The starting design is a 78-residue minibinder that rests its first two helices against an FeS cluster biogenesis domain-containing protein from Bacillaceae.

Starting design: SSFREVIREILEAMPDAIEEFRKNGNKEAYREGRSLLLAGMRLLREWEESGGESPEAIEKFYEILEKFLKVLEAYLRQ

Target: MKVHFTELAKDQLDSYYNEHQQQAGLQLLYDTDGCGCSVDGVFILTIQDEQEHVDMELSSNYRPVGIESRHAVFLDEEMTVDFLPKYQTFMLKSDQQIINPRMRFVSRRENDGEET

Co-folded model of the target and the binder:
Amino acid sequence: MKVHFTELAKDQLDSYYNEHQQQAGLQLLYDTDGCGCSVDGVFILTIQDEQEHVDMELSSNYRPVGIESRHAVFLDEEMTVDFLPKYQTFMLKSDQQIINPRMRFVSRRENDGEET
Amino acid sequence: SSFREVIREILEAMPDAIEEFRKNGNKEAYREGRSLLLAGMRLLREWEESGGESPEAIEKFYEILEKFLKVLEAYLRQ
């Protein structure tokens, strides 16, 4: 299972990594937004946390990418992460489908801009 | 307790079974199981957008479930 990051996606993420001197890998996190229904989730892009349930690594042309292996069924064998400047958001797709046409990057799930 | 909630509970359990197919190298069970899961999720979304329970959706889900149980039964006999 492979993820290809476009140059636009890498440039966008490099800005975050350099600004925060971050070194952790990335995660495709299947986010159910508290609904409790795992079949209604969407993927978001986030910083890999050692305390997360990451148990599967994807091959990447950029930084290490992890997922929860039970969510692999919602993904494809070869995927692309692109960045869409018009919407200021990412896209997760494959040759077969668009998995998330507007995938958010969430650097911190708590206090992510709410207090400022 | 709606039939829709039962469908959700069944669909929520399917990814773990399908992941077992993948980990054990059963590509046919994985491919077919994944296809059935995604079809069931699409059906549930369509049902929710229609605003109510549909006899047609219930029947289609039962067909999906029957096929998945056959995939699982065949997997368990290998």

None of these binders was made or tested; all structures and outcomes are computed.

On the binder's first helix, Arg8 and Asp16 form salt bridges with target Asp40 and Arg70, respectively. Binder Ile18, joined by Leu37 and Met41 from the second helix, covers a hydrophobic patch made of target Val39, Val73 and Phe74. Binder Arg22 and Arg34 reach toward its surroundings. This design is our first running best.

Would mutating binder arginine 22 to isoleucine give a stronger or a weaker candidate? Far weaker, the prediction says. Arg22 leans against target Met56, whereas the variant cannot be placed reliably on the target. A short, branched side chain may lack the reach this position needs.

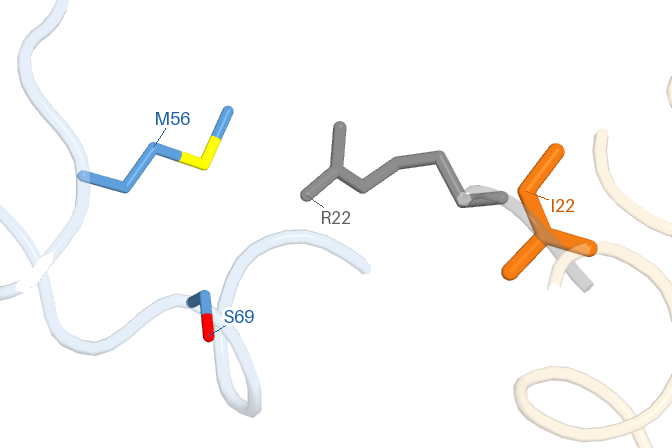
Arginine 22 to isoleucine is shown near target Met56 and Ser69, with the old side chain gray, the new one orange and target residues blue. Here and below, any dashes link polar atoms that lie close in one sampled model; a bond that most other predictions lack is treated as absent in the text.

What does arginine 34 to tyrosine do to binding? It greatly weakens predicted binding. Arg34, on the second helix, lies against target Val73, hydrogen-bonds to the backbone of Val73 and Leu75, and forms a salt bridge with Asp76. The variant finds no convincing pose, plausibly because a neutral ring cannot replace that charged, hydrogen-donating tip.

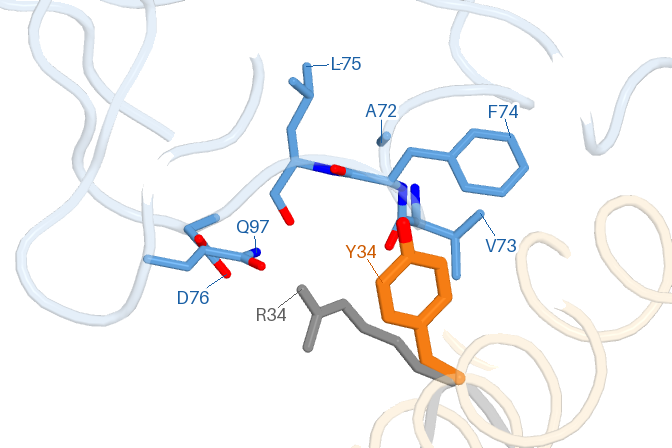
Arginine 34 to tyrosine is overlaid on the earlier pose, beside target Val73, Leu75 and Asp76.

Is the variant with tyrosine 30 to phenylalanine and methionine 41 to leucine a stronger binder than the running best? No, it is predicted to be weaker. Binder Phe30 meets target Val73 more fully than the tyrosine does, but Leu41 reaches only target Val39, where methionine also spans to Phe74. Binder Arg8 loses its salt bridge too. Either mutation could be responsible.

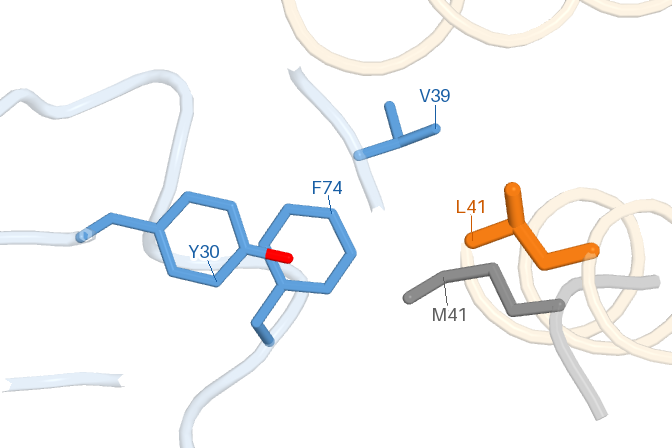
Methionine 41 to leucine is shown with target Tyr30, Val39 and Phe74.

Could proline 15 to phenylalanine, with arginine 34 to valine, cost the binder some of its grip? Yes, the modelled grip loosens sharply. Phe15 spreads across target Ser38, Arg70, Val73 and Phe74, a surface the proline only skims. Val34 still touches target Val73 but gives up arginine's hydrogen bonds and salt bridge, and binder Leu37 leaves the patch. The added contact apparently cannot repay those losses.

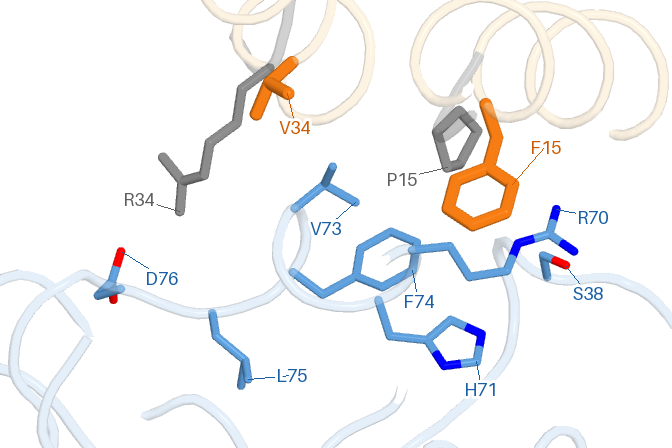
Proline 15 to phenylalanine and arginine 34 to valine appear with target Ser38, Arg70, Val73, Phe74 and Asp76.

Would arginine 34 to histidine make a stronger or a weaker candidate? Much weaker, by prediction. No dependable pose emerges. Histidine can form hydrogen bonds, but it is shorter and usually neutral, so it probably cannot link the target's backbone and Asp76 as arginine does.

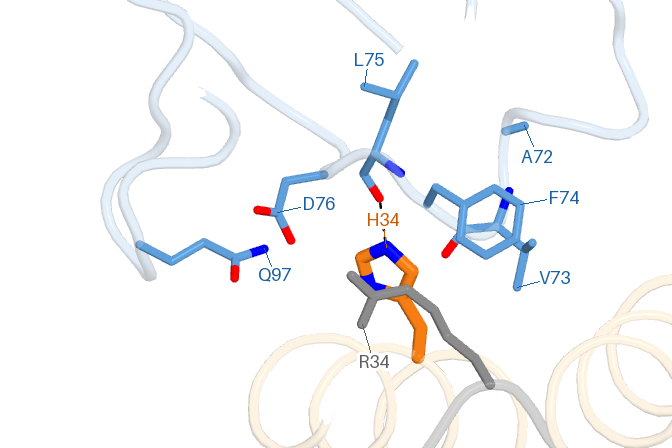
Arginine 34 to histidine is shown with target Val73, Leu75 and Asp76.

What does methionine 41 to tryptophan do to binding? Computed binding falls steeply. The flexible methionine fits against target Val39 and Phe74, while the variant has no trustworthy placement. A large, rigid ring may simply not fit there.

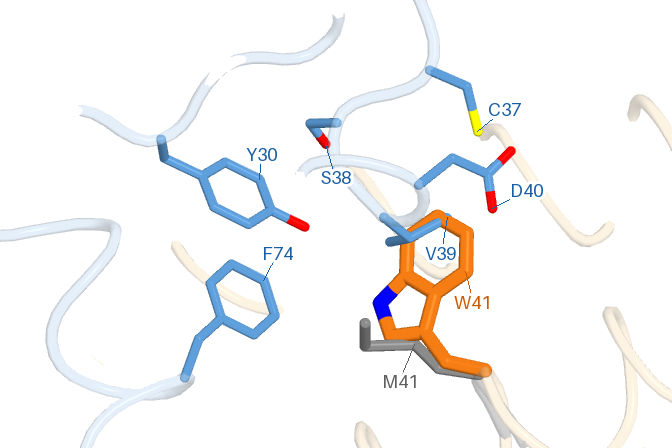
Methionine 41 to tryptophan is overlaid on the earlier pose, near target Val39 and Phe74.

Does the variant with glutamate 12 to tyrosine and aspartate 16 to glutamate bind more strongly than the running best? No, it is expected to bind more weakly. Tyr12 extends glutamate's contact with target Cys37 along the loop to Ser38 and Val39, but Glu16 loses the salt bridge to target Arg70. Keeping a charge need not preserve its pairing, although this round cannot separate the two mutations.

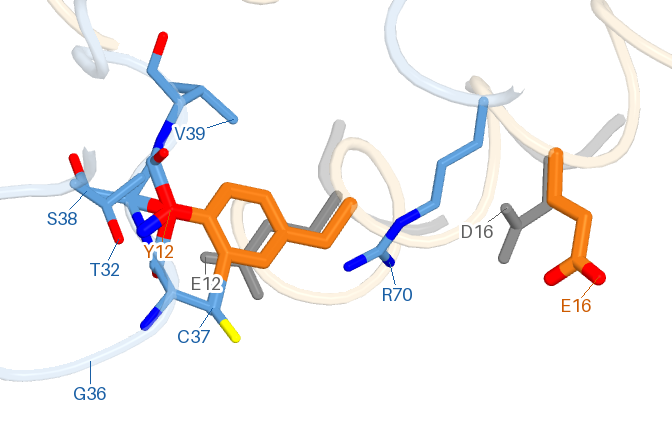
Glutamate 12 to tyrosine and aspartate 16 to glutamate appear with target Cys37, Ser38, Val39 and Arg70.

Could leucine 44 to tyrosine cost the binder some of its grip? No, the predicted grip tightens. Leu44, on the second helix, only grazes target Val39, and the longer tyrosine settles against it, probably covering more hydrophobic surface. Binder Glu12 also gains hydrogen bonds to target Ser38 and, through its own backbone, Arg70. The running best now carries Tyr44.

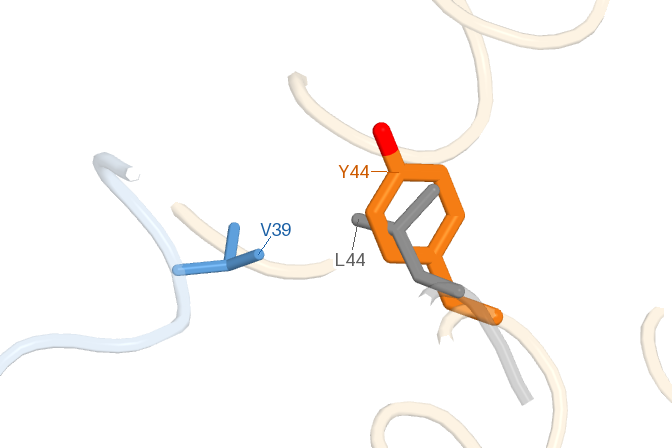
Leucine 44 to tyrosine is shown beside target Val39.

Would glutamate 12 to tyrosine plus arginine 34 to tyrosine give a stronger or a weaker candidate? Far weaker, as modelled. Both original residues hydrogen-bond to the target, and without them the pose is uncertain. The earlier Tyr34 result suggests that this mutation alone could account for the drop.

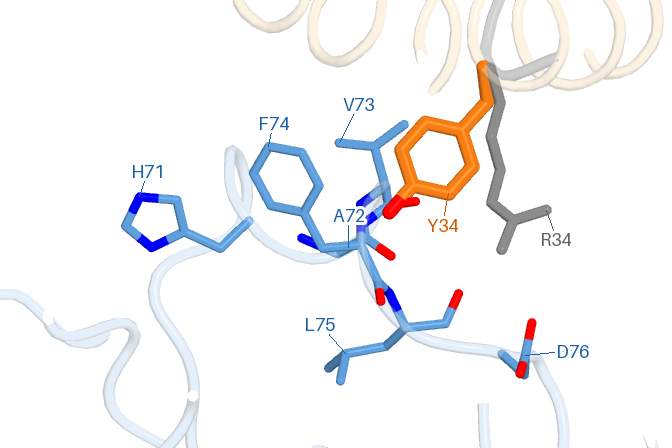
Arginine 34 to tyrosine is laid onto the earlier pose, with target Val73, Leu75 and Asp76.

What does isoleucine 18 to threonine do to binding? It weakens predicted binding. Ile18 presses against target Val73, which the smaller, more polar threonine hardly reaches. This spot appears to prefer a fully hydrophobic side chain.

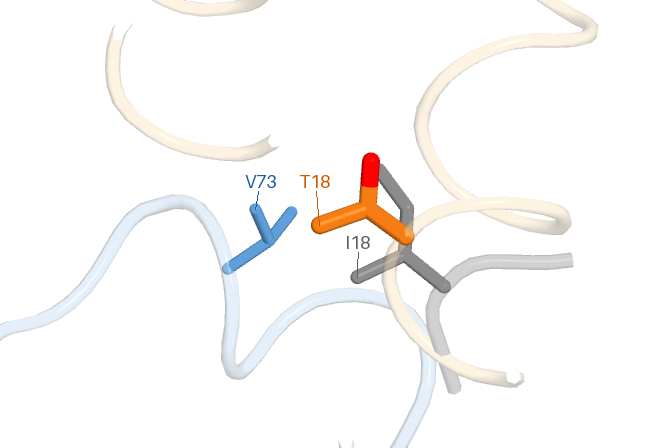
Isoleucine 18 to threonine is shown beside target Val73.

Is the variant with isoleucine 18 to threonine and arginine 45 to histidine a stronger binder than the running best? No, it is computed to be weaker. His45 rests on target Val39 and hydrogen-bonds to its backbone, where arginine makes only glancing contact. Thr18 stays against target Val73 this time, but binder Glu12 loses its backbone bond to target Arg70. The threonine may still be the liability.

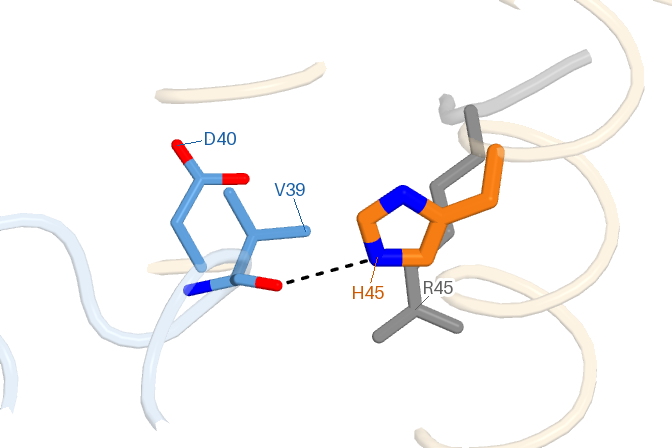
Arginine 45 to histidine is shown with target Val39 and Asp40.

Could leucine 38 to isoleucine cost the binder some of its grip? Yes, the modelled grip loosens. In the running best, Leu38 on the second helix sits against target Phe74; isoleucine loses that contact and merely brushes Val73. The two side chains are the same size, so the position of the branch probably matters.

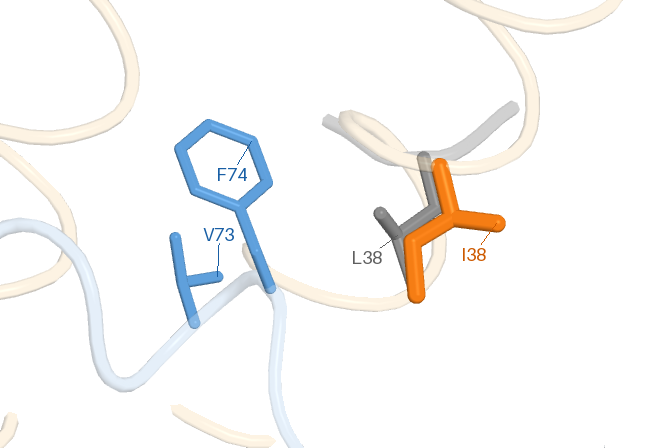
Leucine 38 to isoleucine is shown with target Val73 and Phe74.

Would glutamate 12 to aspartate with leucine 38 to phenylalanine make a stronger or a weaker candidate? Stronger, the prediction says. The shorter Asp12 keeps glutamate's hydrogen bonds and also bonds to the backbone of target Ser38. Phe38 maintains the contact with target Phe74, now between aromatic side chains, and binder Pro15 settles onto target Val73 and Phe74. Neither mutation can be credited alone, and both join Tyr44 in the running best.

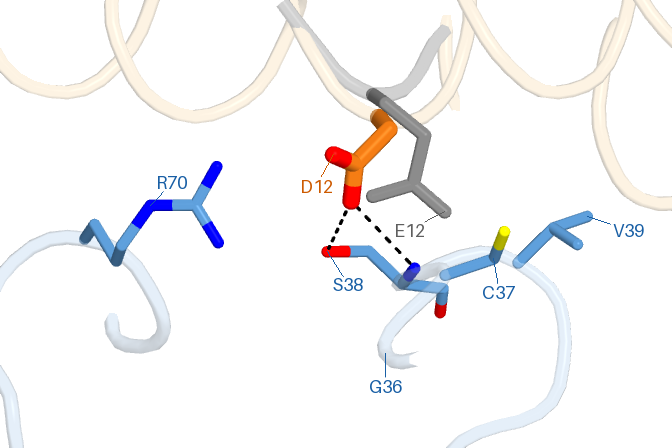
Glutamate 12 to aspartate is shown with target Cys37, Ser38, Val39 and Arg70.

What do leucine 11 to tyrosine and arginine 22 to tyrosine do to binding? They are predicted to weaken it severely. Leu11 touches target Val39 and Arg22 touches target Met56, but the variant has no reliable pose. Crowding near Val39, the loss of arginine, or both might explain it.

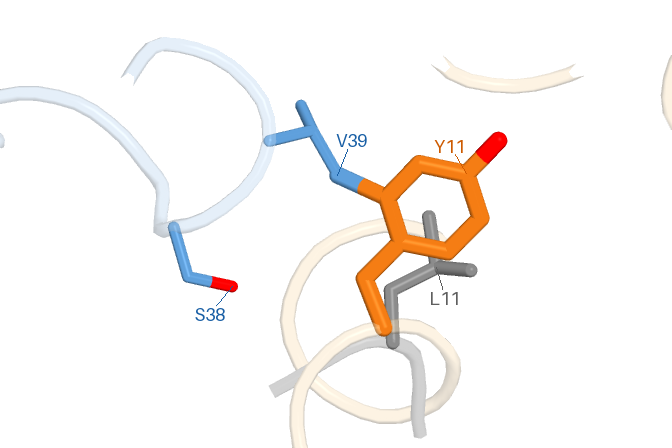
Leucine 11 to tyrosine is shown with target Ser38 and Val39.

Is the glutamate 5 to arginine variant a stronger binder than the running best? No, it is about equivalent in the prediction. Neither side chain holds a lasting target contact from this early part of the first helix, which may be why reversing the charge matters little. Glu5 stays.

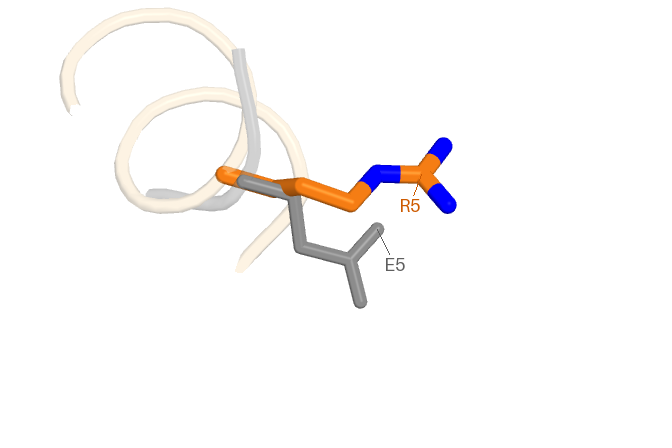
Glutamate 5 to arginine is shown with no target residue close enough to draw.

Could arginine 8 to glutamine cost the binder some of its grip? No, the computed grip stays about as before. Gln8 keeps the contact with target Cys37 but loses Val39 and the salt bridge to Asp40, while binder Pro15 gains contact with target Arg70. That bridge seems dispensable here, though the running best retains Arg8.

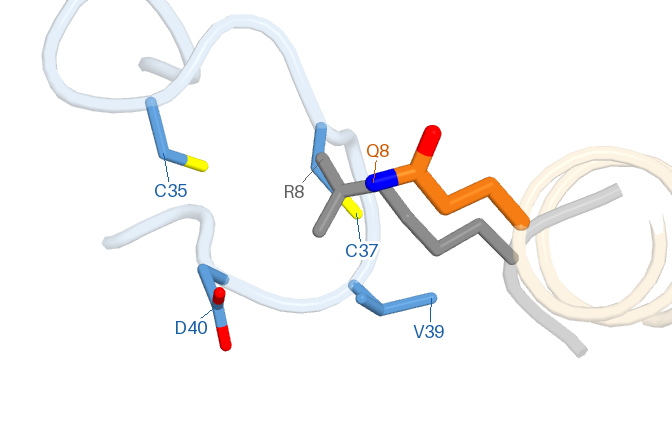
Arginine 8 to glutamine is shown with target Cys35, Cys37, Val39 and Asp40.

Would arginine 8 to glutamine combined with isoleucine 18 to threonine give a stronger or a weaker candidate? Far weaker, by prediction. Gln8 again keeps only target Cys37. Thr18 still meets target Val73, which loses binder Pro15 and gains binder Tyr30. These contacts do not explain so large a drop; perhaps losing Arg8 matters more once the hydrophobic patch is disturbed.

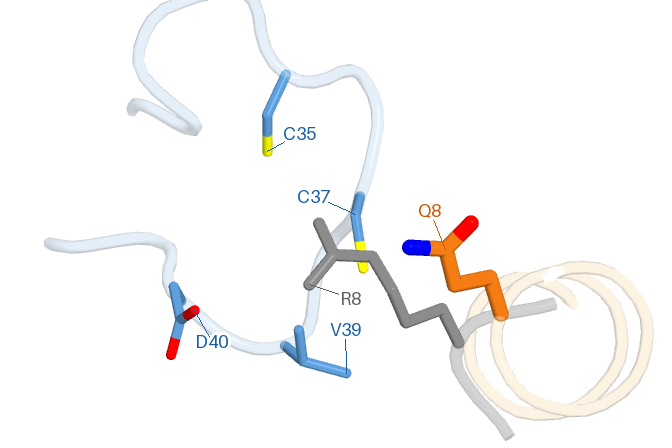
Arginine 8 to glutamine appears near target Cys37, Val39 and Asp40.

What does arginine 8 to glutamine with phenylalanine 21 to glycine do to binding? It greatly weakens modelled binding. Gln8 has no stable target contact, and binder Tyr44 comes away from target Val39. Position 21 makes no lasting target contact before or after, so any effect is probably indirect: glycine may destabilize the first helix and remove its internal support.

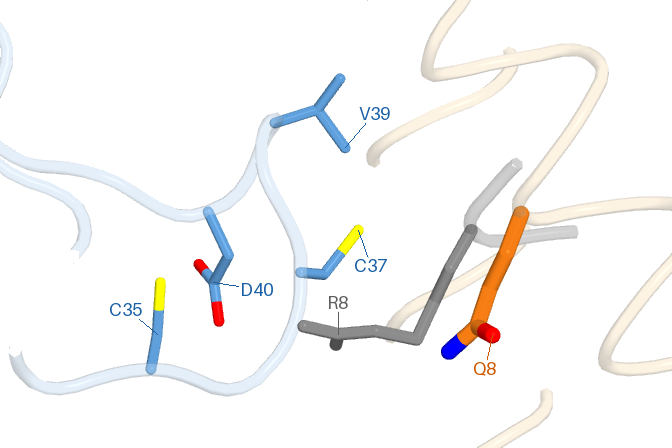
Arginine 8 to glutamine is drawn alongside target Cys37, Val39 and Asp40.

The overall best design carries glutamate 12 to aspartate, leucine 38 to phenylalanine and leucine 44 to tyrosine. It is predicted to bind far better than the start, with a confidently modelled interface.

Final design: SSFREVIREILDAMPDAIEEFRKNGNKEAYREGRSLLFAGMRLYREWEESGGESPEAIEKFYEILEKFLKVLEAYLRQ

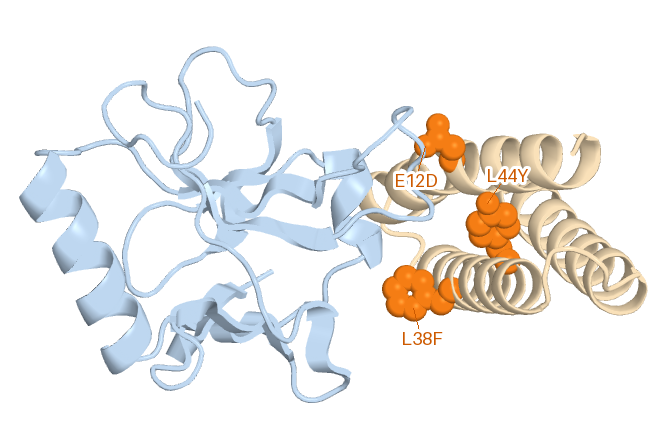
The whole final complex shows the target in pale blue and the binder in pale orange, with binder Asp12, Phe38 and Tyr44 as orange spheres.

The predictions favor a binder that covers target Val39, Val73 and Phe74 with well-fitted hydrophobic side chains: Leu11, Pro15 and Ile18 from the first helix, and Leu37, Phe38, a flexible Met41 and a long, aromatic Tyr44 from the second. Around that patch, they favor arginine at binder position 34 for the target's backbone and Asp76, and arginine at 22 for target Met56. Short acidic residues at 12 and 16 appear to suit target Ser38 and Arg70, though that evidence comes from paired mutations. Binder positions 5 and 8 each tolerate the single change tried.

The predictions argue against replacing either Arg22 or Arg34, and against threonine at 18, isoleucine at 38 or tryptophan at 41. Less directly, they warn against glycine at 21, where the binder probably needs a firm helix to hold its contacts in place.